Researcher: The target is a GyrI-like domain-containing protein from Micrococcales.

Target sequence: MTDASTPVLLTIAPMTVAVLRETVPVAALTEFFDRAFTMVPSVLAQQGIVAAGPPMAVYSGVPSGVATVAAGVPTATPVSPVHGVSSLTLPAGRVARVIHRGAYDALGESYQALTDWLHEQGLEPGPMMWESYLTEPTPGGDPADLLTEITWPLAR

Starting minibinder: MKKLTKEEIEKLKEEQKKKSKELVERVLKEADEKGMTEEEKAKALLEAVLTVIRWEAYYYMLLAMAEN

Modeller: All structures and outcomes here are computed predictions, untested by experiment.

Researcher: Take V24L/I53S. Binder V24, on helix 1, has no steady target contact, while I53, on helix 2, lies against target L29 and F33. What happens?

Modeller: The variant ranks much higher and becomes the running best. L24 reaches target V26, and S53 keeps F33 while hydrogen-bonding to target Y59 and Y133. The binder shifts, adding a salt bridge from its K21 to target E31. A smaller residue at 53 may let it settle better, though the mutations aren't separated.

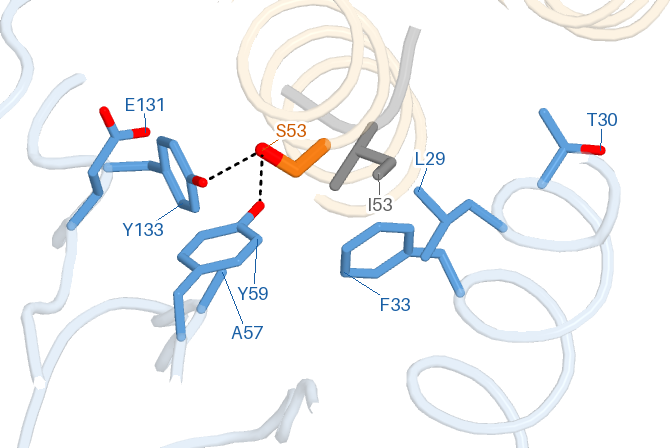
I53S, with the old side chain gray, the new one orange, and target residues including F33, Y59 and Y133 blue. Only one of the repeated predictions is pictured each time, with dashes for its possible hydrogen bonds; a bond that most other predictions lack is treated as absent in the text.

Researcher: What about L46Y/M65V? On helix 2, L46 touches target P63, and M65 touches target E136.

Modeller: It ranks far lower. The binder can't be placed reliably, so there are no contacts to show which mutation is responsible.

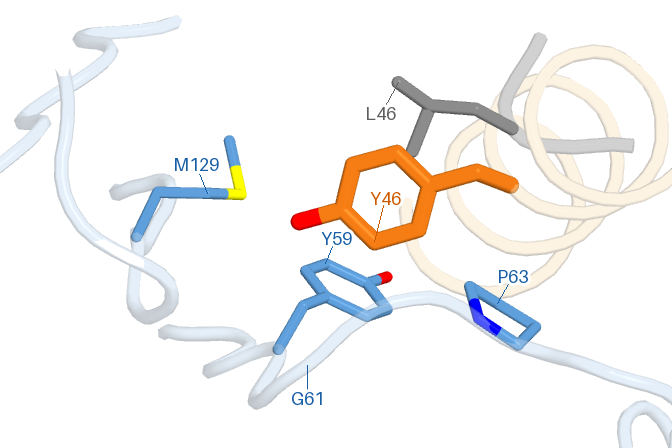
L46Y beside target Y59, P63 and M129.

Researcher: L24R/W55Y replaces the leucine on target V26 and a helix 2 tryptophan on target Y104.

Modeller: Predicted binding is much weaker. Y55 still meets Y104, but R24 hydrogen-bonds to the backbone of target A27, and the binder shifts, taking its L28 off V26. Disturbing that hydrophobic patch may hurt, as may the smaller ring at 55.

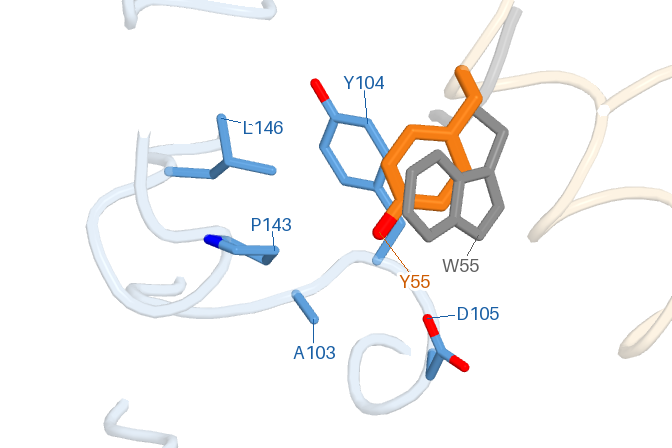
W55Y near target Y104, D105 and L146.

Researcher: And Y58L, where helix 2 rests against target P137 and L146?

Modeller: That ranks far lower, with no dependable binding arrangement. Aromatic rings often stack well on proline, and leucine probably can't supply that flat surface.

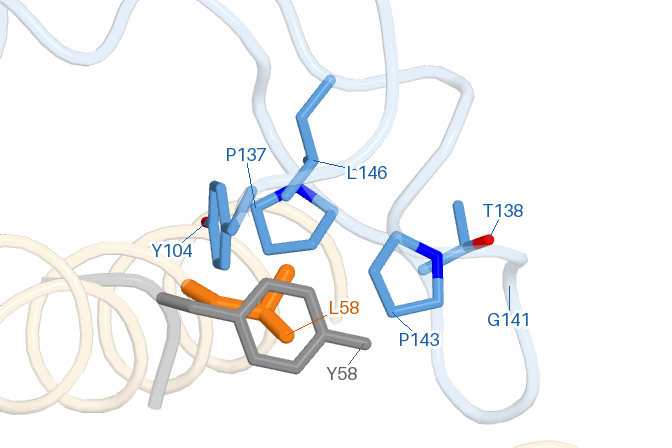
Y58L laid onto the earlier design's pose, with target Y104, P137 and L146.

Researcher: How does E56M fare? This helix 2 glutamate touches target T30 and F33 and sits near D34, another negative charge.

Modeller: The modelled interaction gets much stronger, making this the running best. M56 nestles against target F33, D34 and F37, and binder K17 gains a salt bridge to target E31. Methionine likely relieves repulsion while giving the phenylalanines a nonpolar partner.

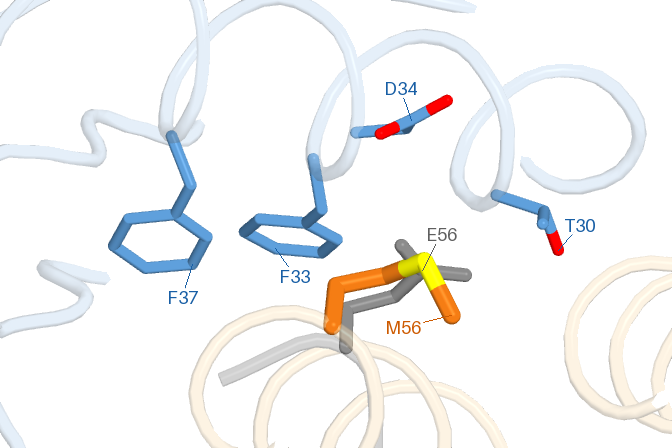
E56M among target T30, F33, D34 and F37.

Researcher: What does W55T do alone, at the contact with target Y104?

Modeller: Predicted affinity is lower. T55 holds no steady contact, apparently being too short to reach the tyrosine.

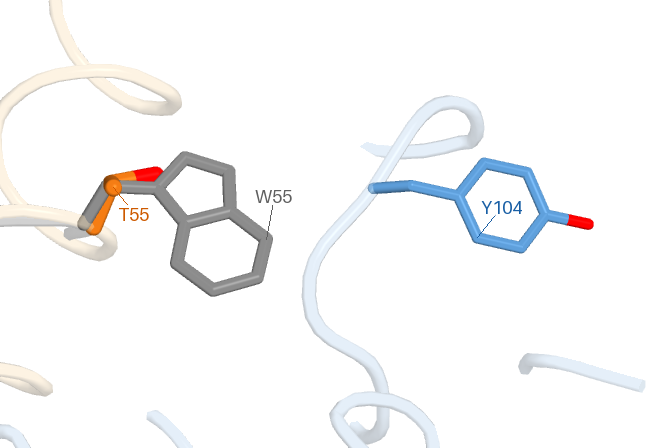
W55T with target Y104.

Researcher: In S20T/L50Y, the helix 1 serine touches target T30, and the helix 2 leucine touches target Y59 and Y111.

Modeller: The pair ranks much lower. T20 hydrogen-bonds to T30 and Y50 adds target M129, but binder K17 loses its bridge to target E31, and binder L45 leaves target P63. Tyrosine may crowd this spot, though either mutation could be responsible.

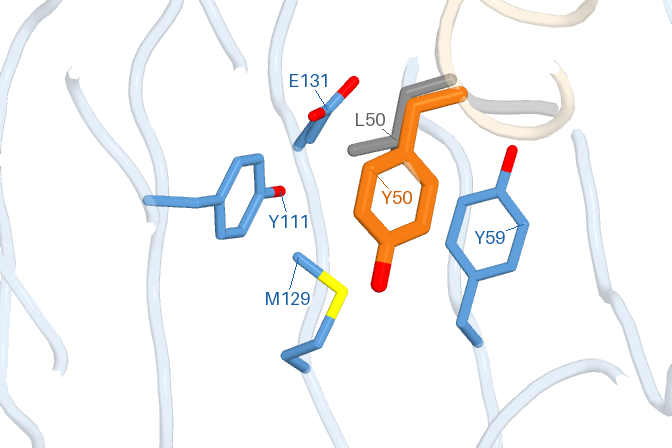
L50Y beside target Y59, Y111 and M129.

Researcher: What of Y60V? That helix 2 tyrosine spans target F37, P41 and P55.

Modeller: It is predicted to bind far more weakly. V60 retains only F37, and distant contacts disappear too, including binder L4 with target P139. This patch seems to need a broad side chain.

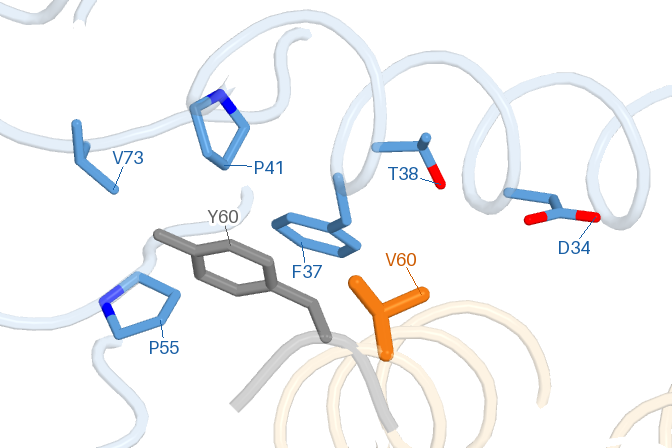
Y60V near target F37, P41 and P55.

Researcher: V52L/W55V changes the helix 2 residues lying on target T30 and Y104, respectively.

Modeller: It ranks much lower, and the binder's placement is uncertain. Losing tryptophan plausibly contributes, given W55T, but the effect of V52L is unknown.

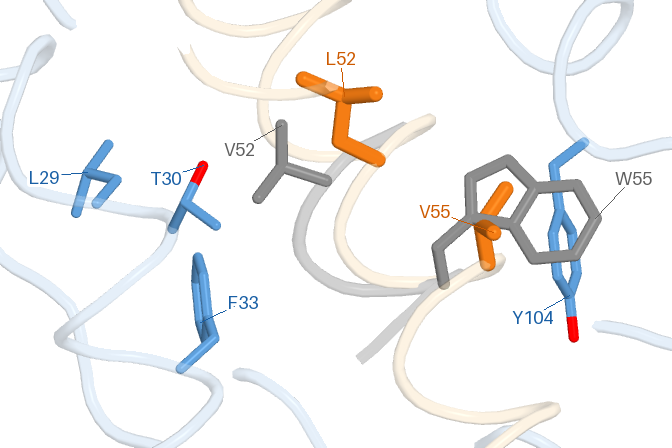
V52L/W55V laid onto the earlier design's pose, with target T30, F33 and Y104.

Researcher: And M61F, where helix 2 meets target P55 and P137?

Modeller: The modelled interaction gets weaker. F61 keeps both prolines and adds target Y133 and E136, while binder M65 loses E136. The rigid ring may fit less comfortably despite touching more.

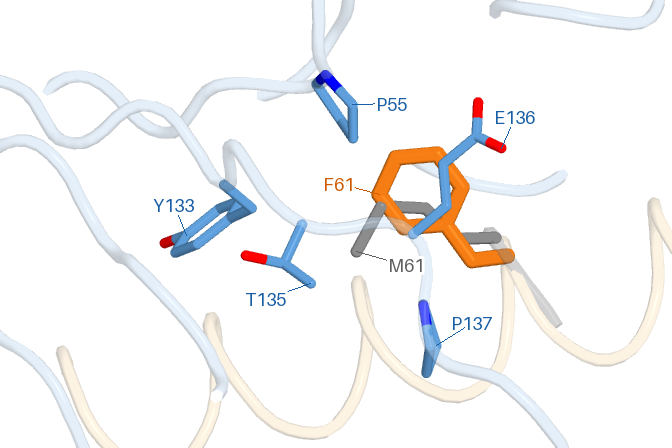
M61F among target P55, Y133, E136 and P137.

Researcher: Consider L24F/R54Q. L24 touches target V26, while R54, on helix 2, touches target Y104, L107 and Y133 and forms a salt bridge with E131.

Modeller: Predicted binding is weaker. F24 adds target L29, and Q54 keeps the packing but trades the salt bridge for a hydrogen bond to target T148. These contacts don't settle the cause.

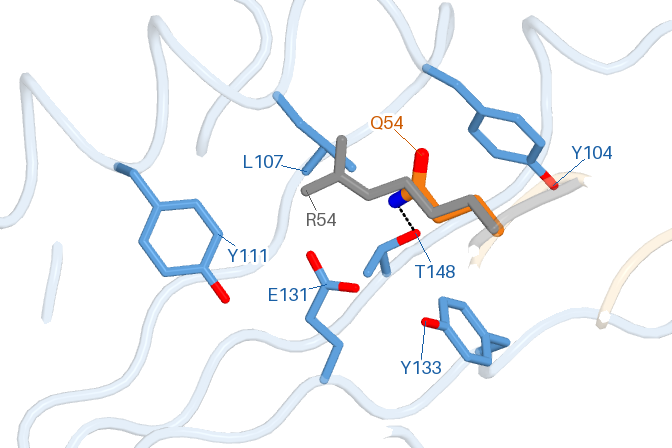
R54Q with target Y104, E131, Y133 and T148.

Researcher: What about S53L? The serine touches target F33 and hydrogen-bonds to Y59 and Y133.

Modeller: Predicted affinity is much lower. L53 contacts target F33, A57 and Y133 without those hydrogen bonds. Like the starting isoleucine, it may be too bulky here.

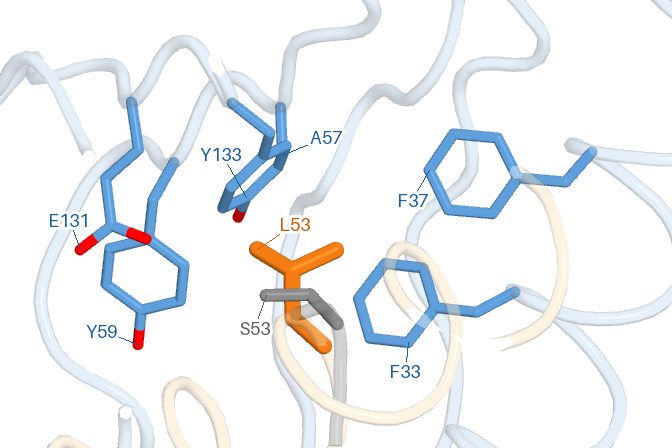
S53L among target F33, A57, Y59 and Y133.

Researcher: R54A replaces the arginine that pairs with target E131 and lies along Y104, L107 and Y133.

Modeller: This variant is predicted to bind more tightly and becomes the running best. A54 keeps Y104 and Y133, while binder L45 and L46 gain target V26 and Y59, respectively. Accommodating a large charged group may have cost more than the salt bridge repaid.

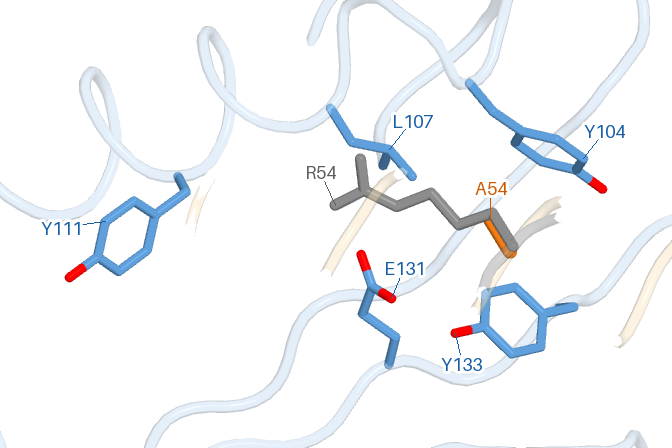
R54A beside target Y104, L107, E131 and Y133.

Researcher: And K2E, in the binder's opening loop, where lysine only grazes target P139?

Modeller: The ranking is about the same, so the running best stays. E2 has no lasting contact, suggesting that charge matters little here.

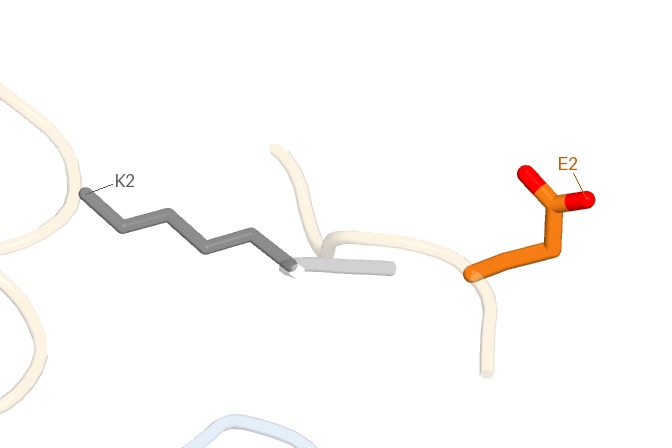
K2E with the old binder laid onto the new pose and no target residue near enough to draw.

Researcher: How about M61L, at the methionine touching target P55 and P137?

Modeller: Predicted binding hardly changes, and methionine is retained. Leucine reaches both prolines, which seems sufficient, although the binder loses some contacts with target D105 and Y111.

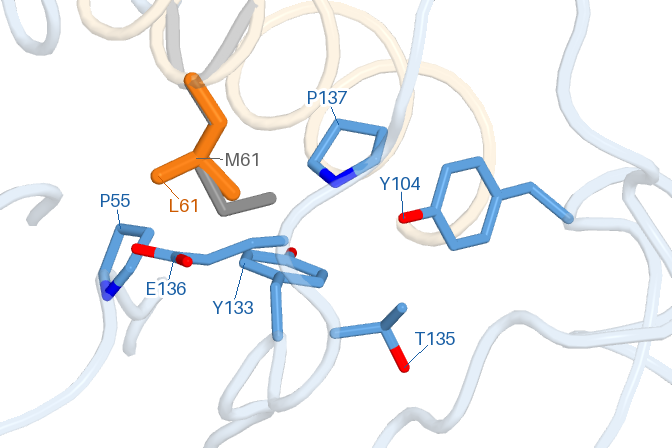
M61L near target P55, Y133 and P137.

Researcher: K13E/L45M alters a helix 1 lysine paired with target D34 and a helix 2 leucine against target V26, P63 and S64.

Modeller: It ranks lower. E13 puts negative charge beside D34, and M45 loses V26. Repulsion and reduced packing could both contribute.

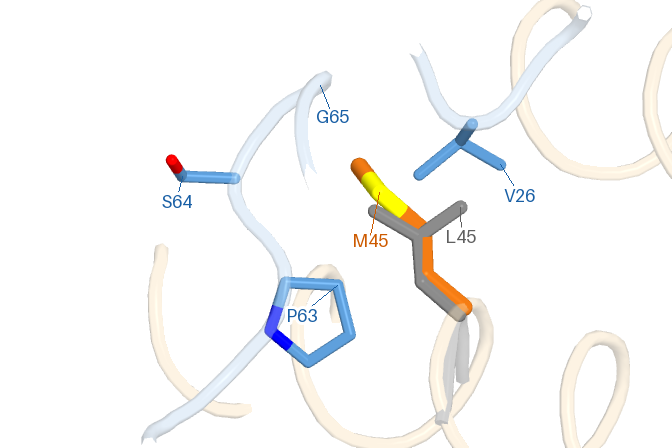
L45M with target V26, P63 and S64.

Researcher: What does L46R do? That leucine now contacts target Y59, P63, Y111 and M129.

Modeller: Predicted affinity is similar, leaving the running best in place. R46 loses Y59 but keeps the others and hydrogen-bonds to the backbone of target G61. Its long carbon chain probably stands in for leucine.

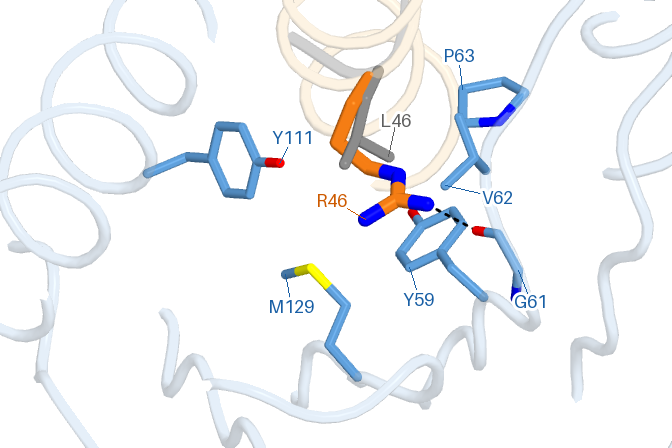
L46R among target G61, P63, Y111 and M129.

Researcher: And S53A, at the serine touching target F33 and hydrogen-bonded to Y59 and Y133?

Modeller: It ranks about level, so serine stays. A53 keeps F33 without either hydrogen bond. Together with S53L, this suggests that small size matters more than those bonds.

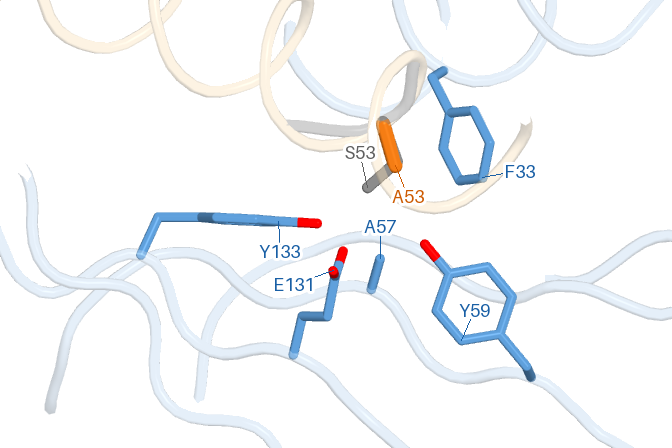
S53A beside target F33, Y59 and Y133.

Researcher: Which design is best overall?

Modeller: The one carrying V24L/I53S/R54A/E56M, which ranks far higher than the start and has a confidently predicted interface.

Its sequence: MKKLTKEEIEKLKEEQKKKSKELLERVLKEADEKGMTEEEKAKALLEAVLTVSAWMAYYYMLLAMAEN

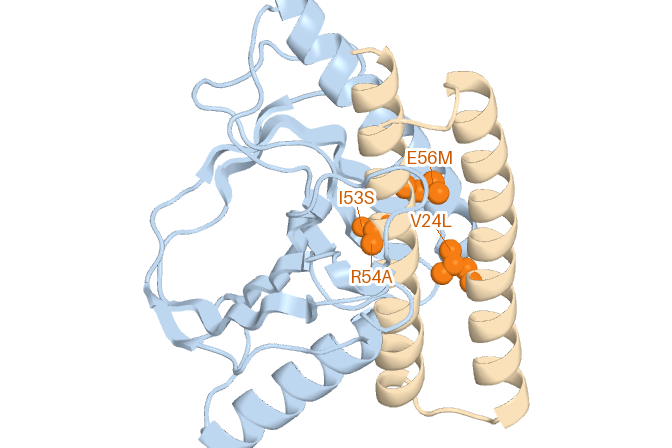
The whole final complex, with the target pale blue, the binder pale orange and the side chains differing from the start as orange spheres.

Researcher: What does this target want from a binder?

Modeller: The predictions favor a largely nonpolar helix 2 face, with small residues at binder positions 53 and 54 near target Y133, and methionine at 56 against target F33 and F37. Around these, they favor large aromatics: binder W55 on target Y104, Y58 on target P137 and L146, and Y60 across target F37, P41 and P55. Methionine or leucine suits binder position 61, and leucine or arginine suits 46.

Paired mutations give less certain support for binder leucines at 24, 45 and 50, and for K13, one of the helix 1 lysines facing the target's acidic E31 and D34. The predictions argue against bulk at 53, phenylalanine at 61, trimming the aromatics, and adding negative charge near target D34.